Side-chain swaps in an antibody Fv against a DUF1876 protein

The target is a DUF1876 domain-containing protein from Actinomycetota, and the sequence shown may be one domain of it. The site spans a set of strands and a neighbouring helical stretch, with a mixture of nonpolar, polar and charged side chains.

Target sequence: MTHTWNVTVQLFDADDLVREGRLTTAHAVLTTSAGTTLEAHGEARRNPDDPPVPEIGEELATARALRDLADRLLAATSDDIAAFEHHPVHLDA

Starting antibody Fv: VH: QVQLQESGPGLVKPSQTLSLTCSFSGFSLDDEFLGVGWIRQPSGKGLEWLAYINHNGGAQYNPSLKSRLTISKDTSKNQVSLKITSVTAADTAVYFCARGTVSYHDYWGQGTLVTVSS VL: DIQMTQSTSSLSASVGDRVTITCRASQRSNGYVAWYQQKPGKAVKLLIYYDRLLYSGVPSRFSGSGSGTDYTLTISSLQQEDFATYFCQQHSLRTSTFGQGTKLEIK

In silico complex, binder last:
Amino acid sequence: MTHTWNVTVQLFDADDLVREGRLTTAHAVLTTSAGTTLEAHGEARRNPDDPPVPEIGEELATARALRDLADRLLAATSDDIAAFEHHPVHLDA
Amino acid sequence: QVQLQESGPGLVKPSQTLSLTCSFSGFSLDDEFLGVGWIRQPSGKGLEWLAYINHNGGAQYNPSLKSRLTISKDTSKNQVSLKITSVTAADTAVYFCARGTVSYHDYWGQGTLVTVSS
Amino acid sequence: DIQMTQSTSSLSASVGDRVTITCRASQRSNGYVAWYQQKPGKAVKLLIYYDRLLYSGVPSRFSGSGSGTDYTLTISSLQQEDFATYFCQQHSLRTSTFGQGTKLEIK
């Protein structure tokens, strides 16, 4: 039986009011076939003196969000195993 | 304009089921990043998170109350409902629904008071 | 589950003061912390999400910081309209928990 999980990433750009520059935030949502949702985010900050290549900030923010999502998925798996076995569990990737 | 409005019975007798409805406008639960949560506040006390439902119908519940809670949605009506079974006086509170992601809520309703009393 | 503790239930201050409200998580939160403002008769407002990002339309005198278990909301120059109750919220994987609230009162 095939199960499909979806990861969707939404990107936001904003000016950094404290330091002139650009903040890109990536917001990732994993939706499992059972309907469970996990959320993660990542950020990338770019100085105003850097070349204006928006894809670099978007790529870095997205990579950070996906890394955090993987970590949160491992934590969720550890919690699920702990609930079945009635003792704490810690998993590393 | 994002708006949410709670509706409920006002008064519920102990041991009965409390049913609440959140009606909203200005957004859709078809958005993968949006859902609706329920939060309550007993008089003079803090906020207590109850439940959240996402665009896919996936539900998350406060684990201390999970056996008594059911959250559901009707996307075509722009409504989310919460049921709380076997109510007691401890369930007397103002009940809020709120839009947002699972991690934060950016728009809240004004709240509706529910009193559990004989 | 992570518990959120706001050890100060009430805080008195004057207009123009710098105010710091704290919230402590019982376990590491990883920065999924939000701050809310509640006033009687008004809808609850989101101020800060992801521990330090300012929500759209919120005045820049509000800021958030923190890491691990300790999180703060700071109001750099208190205004008359800032007297309210403030709640932190933490999201842990599949559940959320609010702090008890800190009421900010006029001195």

On the target, the strands present Thr8, Gln10, His27, Val29, Thr31, Glu39 and His41, among others, while the helical part runs from Asp68 to Asp80. Binder residues are marked heavy or light and numbered sequentially along each chain, without an antibody numbering scheme. Each round makes a swap in the running best, initially the starting design. All structures and outcomes here are computed predictions, judged at the interface, and none is measured.

In round 1, the binder is changed by light G31N, with no net effect on predicted binding. Neither glycine nor asparagine holds a steady contact with the target from this CDR-L1 position, so the added amide appears to have little to do. The starting design remains the running best.

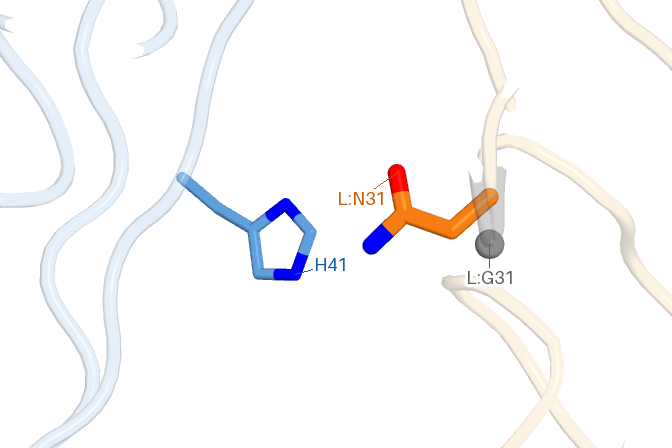
Close-up of light G31N beside target His41, with the old side chain gray, the new one orange and the target's residues blue. Here and below, any dashes link polar atoms that lie close in one sampled model; the description keeps to bonds found in a majority of the models.

In round 2, the light Y32V variant is predicted to bind far less tightly than the running best. Light Tyr32, in CDR-L1, rests against target Ala40, His41 and Arg72, and hydrogen-bonds to Asp68 and to the backbone and side chain of His41. The valine variant cannot be placed reliably on the target. A short, branched side chain presumably lacks both the reach and the polar tip for this job.

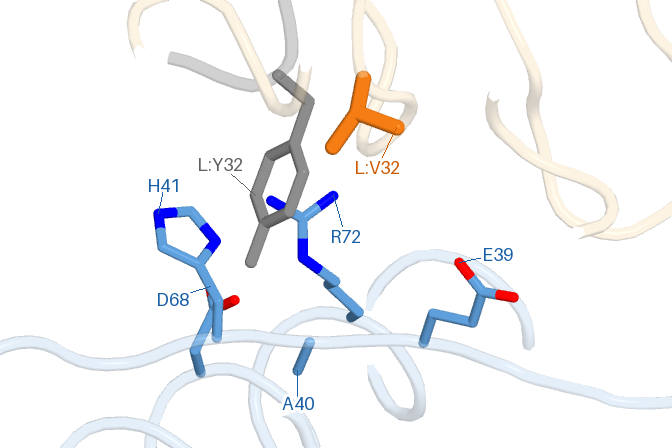
Light Y32V, shown with target Glu39, Ala40, His41, Asp68 and Arg72.

The heavy T101N variant of round 3 roughly keeps its predicted affinity. Heavy Thr101, in CDR-H3, lies against target His27 and hydrogen-bonds to Glu39. Asparagine retains the His27 contact but loses the hydrogen bond, and heavy Ser103 also loses a bond to target Glu39. These particular bonds therefore seem dispensable. With no gain, threonine stays.

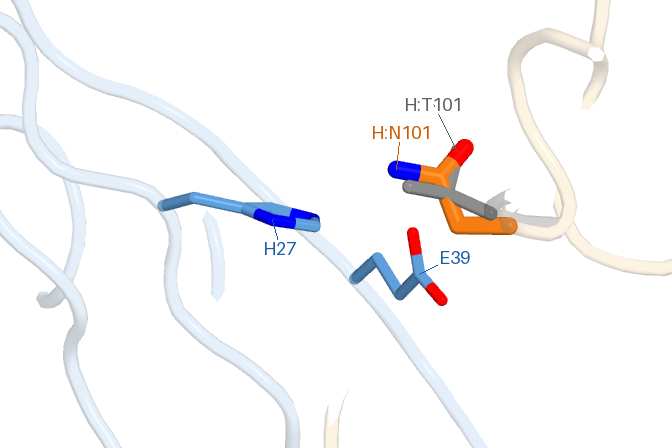
Heavy T101N, shown with target His27 and Glu39.

With heavy T101Y introduced in round 4, the modelled affinity falls steeply. No dependable arrangement of the complex emerges, so we cannot say what replaces threonine's contacts with target His27 and Glu39. Since asparagine is tolerated, a reasonable inference is that a large, rigid ring does not fit here.

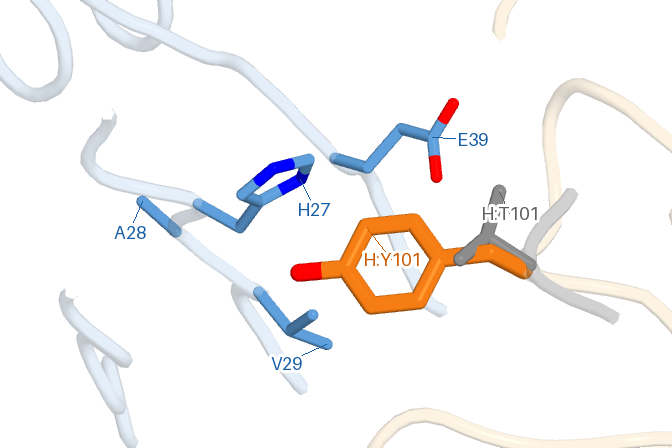
Heavy T101Y among target His27, Ala28, Val29 and Glu39.

Compared with the running best, the binder carrying heavy E32P in round 5 shows a gain in predicted affinity. The CDR-H1 glutamate leans on target Thr8 and hydrogen-bonds to it, whereas proline only grazes Thr8 and Val29. Next door, heavy Phe33 picks up contact with target Ala28. Proline's own contacts do not explain the gain; it may restrain the loop in a useful shape or spare the cost of partly burying a charge. The swap is carried forward.

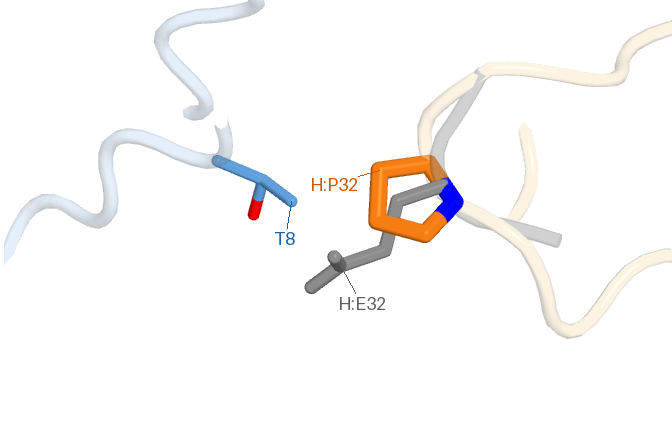
Heavy E32P beside target Thr8.

In round 6, the binder is changed by heavy F33L, and predicted binding is impaired. Heavy Phe33, in CDR-H1, spreads across the target's strands, covering Thr8, Val9, Gln10, His27, Ala28 and Val29. Leucine reaches only Thr8, Gln10 and Val29, and new contacts elsewhere do not compensate. Being hydrophobic is apparently not enough, and the broad, flat ring probably matters.

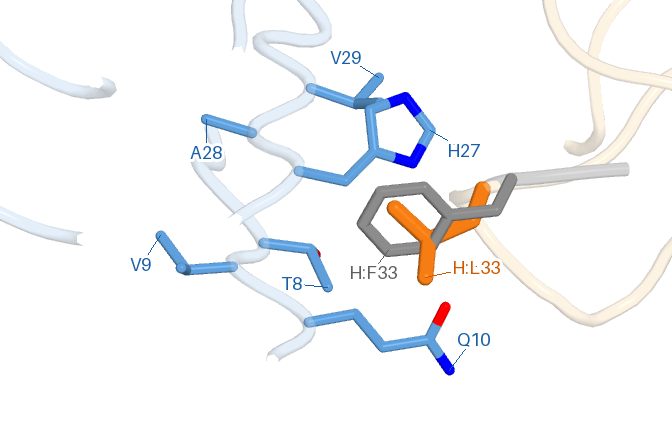
Heavy F33L against target Thr8 to Gln10 and His27 to Val29.

In round 7, the light Y32W variant is expected to bind less tightly than the running best. Tryptophan preserves the packing against target Ala40, His41 and Arg72 and adds Glu39, but tyrosine's hydrogen bonds to His41 and Asp68 disappear. This suggests that extra aromatic surface cannot stand in for a well-placed hydroxyl.

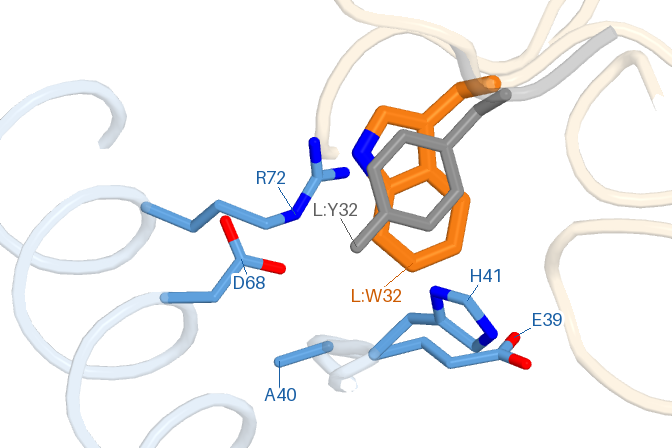
Light Y32W among target Glu39, Ala40, His41, Asp68 and Arg72.

The heavy F33S variant of round 8 loses a great deal of predicted affinity. Serine hydrogen-bonds to target Gln10 but gives up all of phenylalanine's packing across the strands. Farther away, light Tyr32 loses its bond to the side chain of target His41. A small polar group seems a poor exchange for a ring that shields this surface from water.

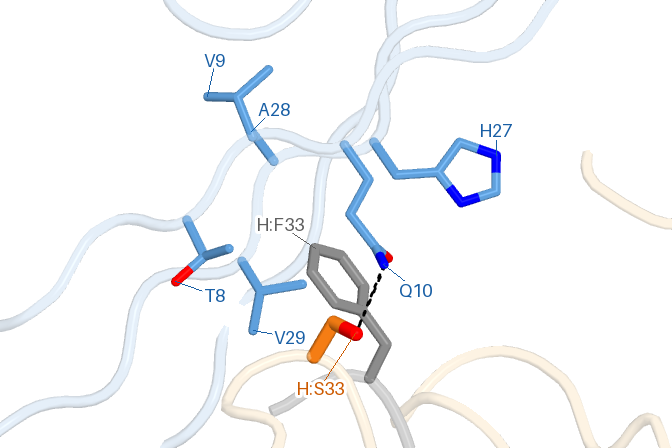
Heavy F33S, shown with target Thr8 to Gln10 and His27 to Val29.

With heavy F33G introduced in round 9, the computed affinity falls. Where the ring lies across the strands, glycine only brushes target Gln10, His27, Val29 and Glu39. Heavy Asp31 gains a hydrogen bond to target Gln10, while heavy Thr101 and light Tyr50 stop packing against target Glu39. The missing ring again seems costly, though the contacts do not clearly explain why glycine fares less badly than serine.

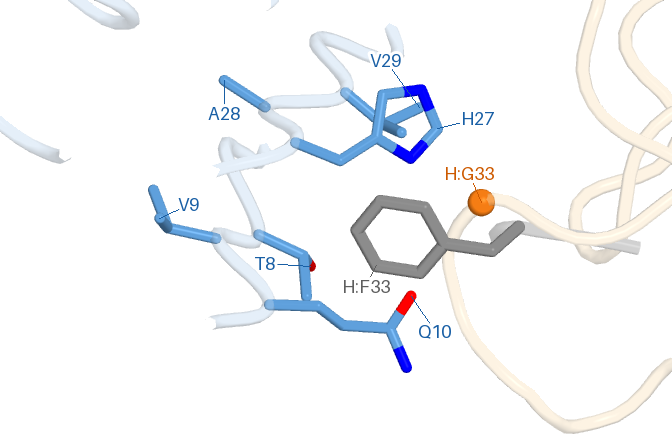
Heavy F33G beside target Thr8 to Gln10 and His27 to Val29.

Relative to the running best, the binder carrying heavy V102Y in round 10 shows a loss of predicted affinity. The CDR-H3 valine makes only glancing contact with target Glu39. Tyrosine hydrogen-bonds to that residue through its own backbone, but its ring finds no steady partner, and light Tyr50 loses both its bond to Glu39 and its packing there. The added bulk may disturb its neighbours.

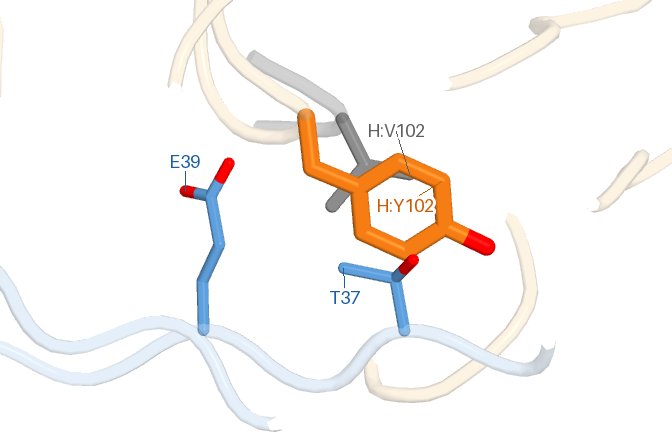
Heavy V102Y, shown with target Thr37 and Glu39.

In round 11, the binder is changed by light Y50K, and predicted binding is severely impaired. Light Tyr50, in CDR-L2, sits against target His27, Glu39 and His41 and hydrogen-bonds to Glu39. Lysine keeps only the His41 contact and forms no salt bridge with Glu39, despite the opposite charge. Light Tyr32 also loses packing against target Ala40 and His41, so the ring at light position 50 may help organize a wider patch.

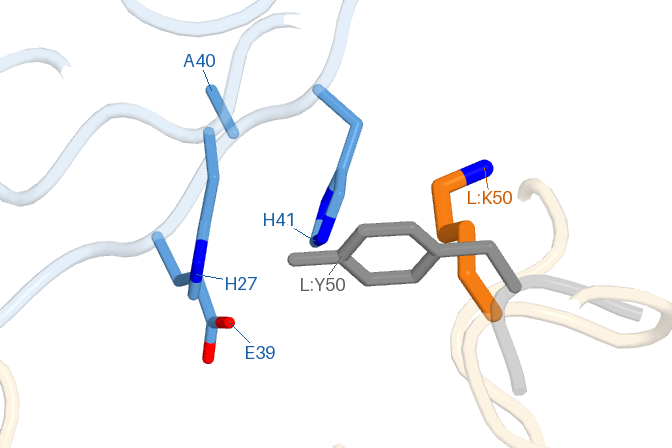
Light Y50K among target His27, Glu39, Ala40 and His41.

In round 12, the heavy F33Y variant is predicted to bind less tightly than the running best. Tyrosine still covers target Thr8, Gln10, His27 and Val29, and adds hydrogen bonds to the backbone of Thr8, Val9, Gln10 and His27. However, it loses phenylalanine's packing against Val9 and Ala28. Pressing a hydroxyl against the strands may cost more in lost water and altered fit than the new bonds repay.

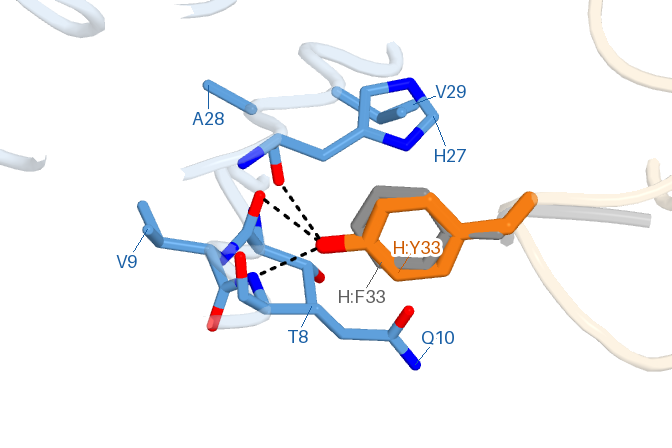
Heavy F33Y against target Thr8 to Gln10 and His27 to Val29.

The heavy H55L variant of round 13 loses predicted affinity. The CDR-H2 histidine rests on target Thr31, while leucine makes no lasting contact. Neighbouring heavy Asn54 also loses its hydrogen bond to the backbone of target Gly35. The flat, polar ring plausibly suits the threonine surface and helps keep this loop seated.

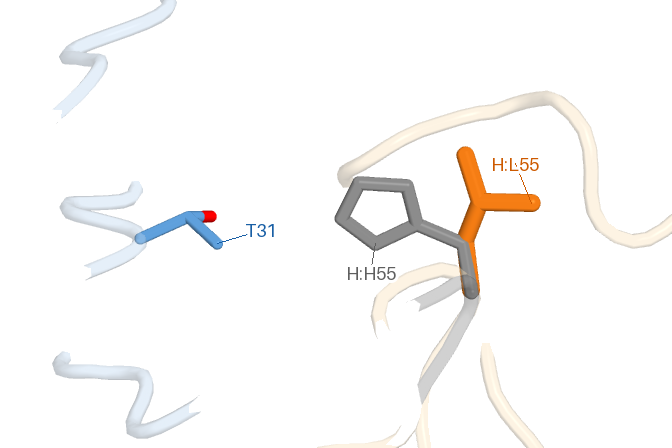
Heavy H55L beside target Thr31.

With light Y32L introduced in round 14, the modelled affinity falls. Leucine touches target Glu39 and Arg72 but lacks tyrosine's packing against Ala40 and His41 and its hydrogen bonds to His41 and Asp68. Taken with valine and tryptophan, this suggests that the position favors a ring and a hydroxyl together.

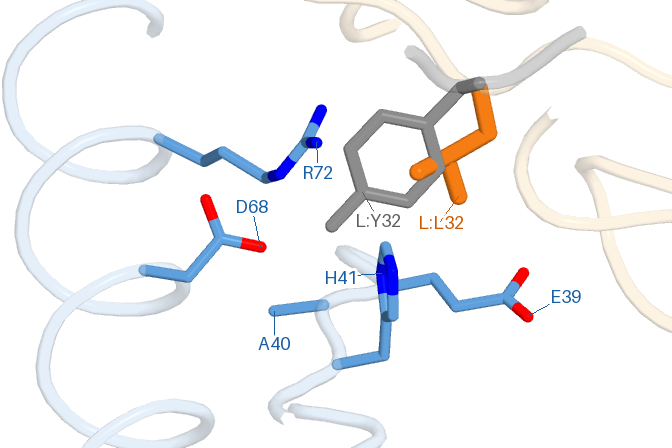
Light Y32L, shown with target Glu39, Ala40, His41, Asp68 and Arg72.

Compared with the running best, the binder carrying light R94N in round 15 shows a loss of computed affinity. Light Arg94, in CDR-L3, forms a salt bridge with Asp80 in the helical part of the target. Asparagine, shorter and neutral, has no steady contact at all. Loss of the charge pair is the simplest explanation.

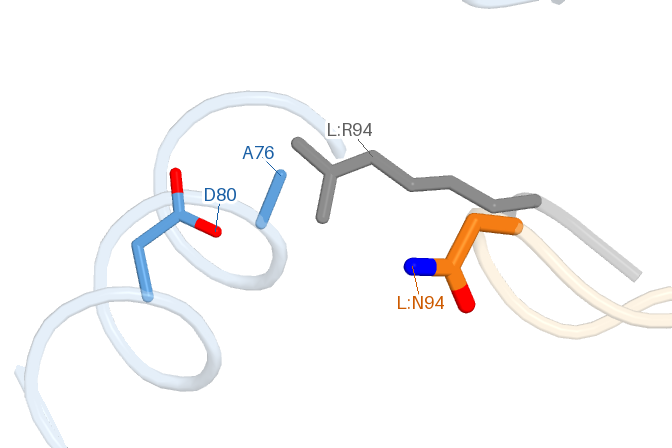
Light R94N near target Ala76 and Asp80.

In round 16, the binder is changed by light Y50F, and predicted binding is enhanced. Phenylalanine stays against target His27 and His41 while giving up tyrosine's contacts with Glu39. Heavy Thr101 and Tyr104 now settle against target His27, and heavy Pro32 against target Val29. Read alongside the lysine result, this suggests that the ring is the useful part, and that dropping the hydroxyl lets its surroundings fit more closely. The swap joins heavy E32P in the running best.

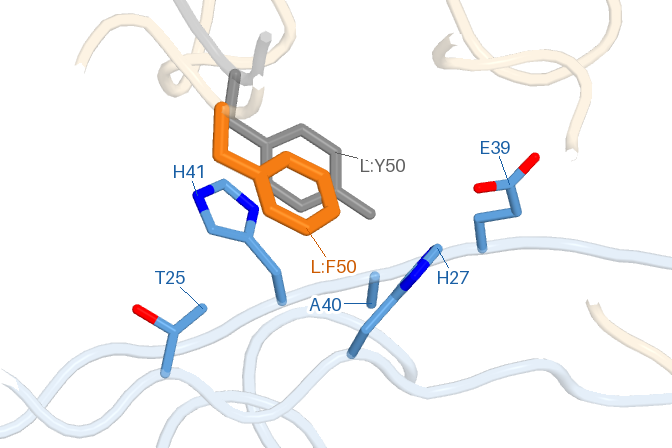
Light Y50F among target Thr25, His27, Glu39, Ala40 and His41.

In round 17, the heavy T101M variant is expected to bind more tightly than the running best. Methionine gives up threonine's hydrogen bond to target Glu39 and extends the packing from His27 to Val29 and Glu39. Elsewhere, light Asn30 gains a backbone hydrogen bond to target His41 as light Tyr32 loses its bond to that side chain, and light Arg52 meets target Leu23. A flexible, nonpolar chain probably fills space that threonine and asparagine leave open, bending where tyrosine cannot, although asparagine and tyrosine are tested only in the starting design. The swap is carried forward.

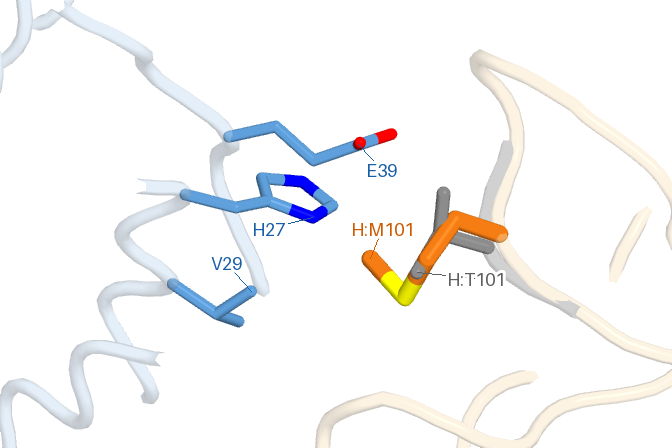
Heavy T101M, shown with target His27, Val29 and Glu39.

The light G31N variant of round 18, now made in the updated running best, roughly keeps its predicted affinity. Glycine and asparagine each only skim target His41. As in round 1, the amide seems to find no useful partner, and glycine stays.

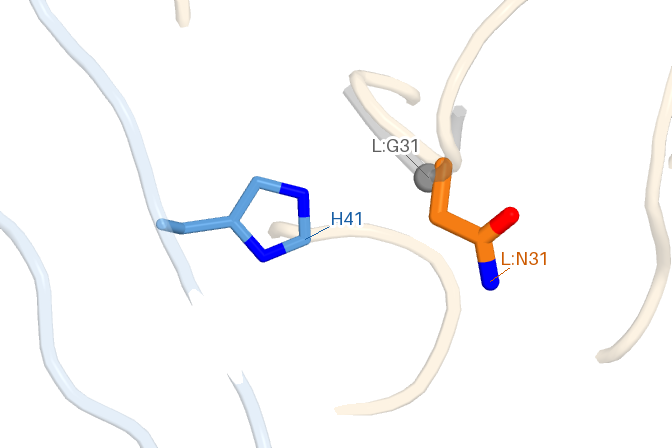
Light G31N beside target His41.

The best design overall is that of round 17, heavy E32P + heavy T101M + light Y50F. Its predicted binding ranks far above that of the starting design, and its interface is modelled with confidence.

Final design: VH: QVQLQESGPGLVKPSQTLSLTCSFSGFSLDDPFLGVGWIRQPSGKGLEWLAYINHNGGAQYNPSLKSRLTISKDTSKNQVSLKITSVTAADTAVYFCARGMVSYHDYWGQGTLVTVSS VL: DIQMTQSTSSLSASVGDRVTITCRASQRSNGYVAWYQQKPGKAVKLLIYFDRLLYSGVPSRFSGSGSGTDYTLTISSLQQEDFATYFCQQHSLRTSTFGQGTKLEIK

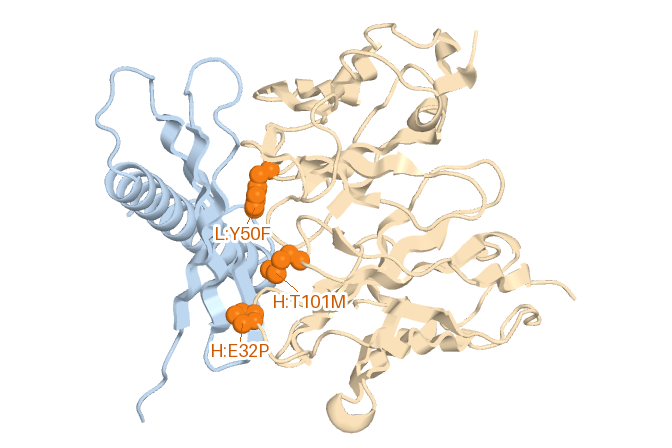
The whole final complex, with the target pale blue, the binder pale orange and the side chains that differ from the start as orange spheres.

Over the target's strands, the predictions favor well-fitted nonpolar side chains. Phenylalanine at heavy 33 covers the patch from target Thr8 and Gln10 to His27 and Val29, methionine at heavy 101 lies along target His27, Val29 and Glu39, and phenylalanine at light 50 meets target His27 and His41. Proline is preferred to glutamate at heavy 32, and histidine to leucine at heavy 55. Polar groups are favored where they have particular partners: tyrosine at light 32 links the backbone of target His41 to Asp68, and arginine at light 94 pairs with target Asp80. Light 31 accepts glycine or asparagine about equally.

The predictions argue against removing the rings at heavy 33, light 32 and light 50, against tryptophan at light 32, against tyrosine at heavy 101 or 102, and against giving up the salt bridge at light 94. They also caution against adding hydrogen bonds for their own sake: at both heavy 33 and light 50, tyrosine makes bonds that phenylalanine cannot, yet phenylalanine gives the tighter predicted binding.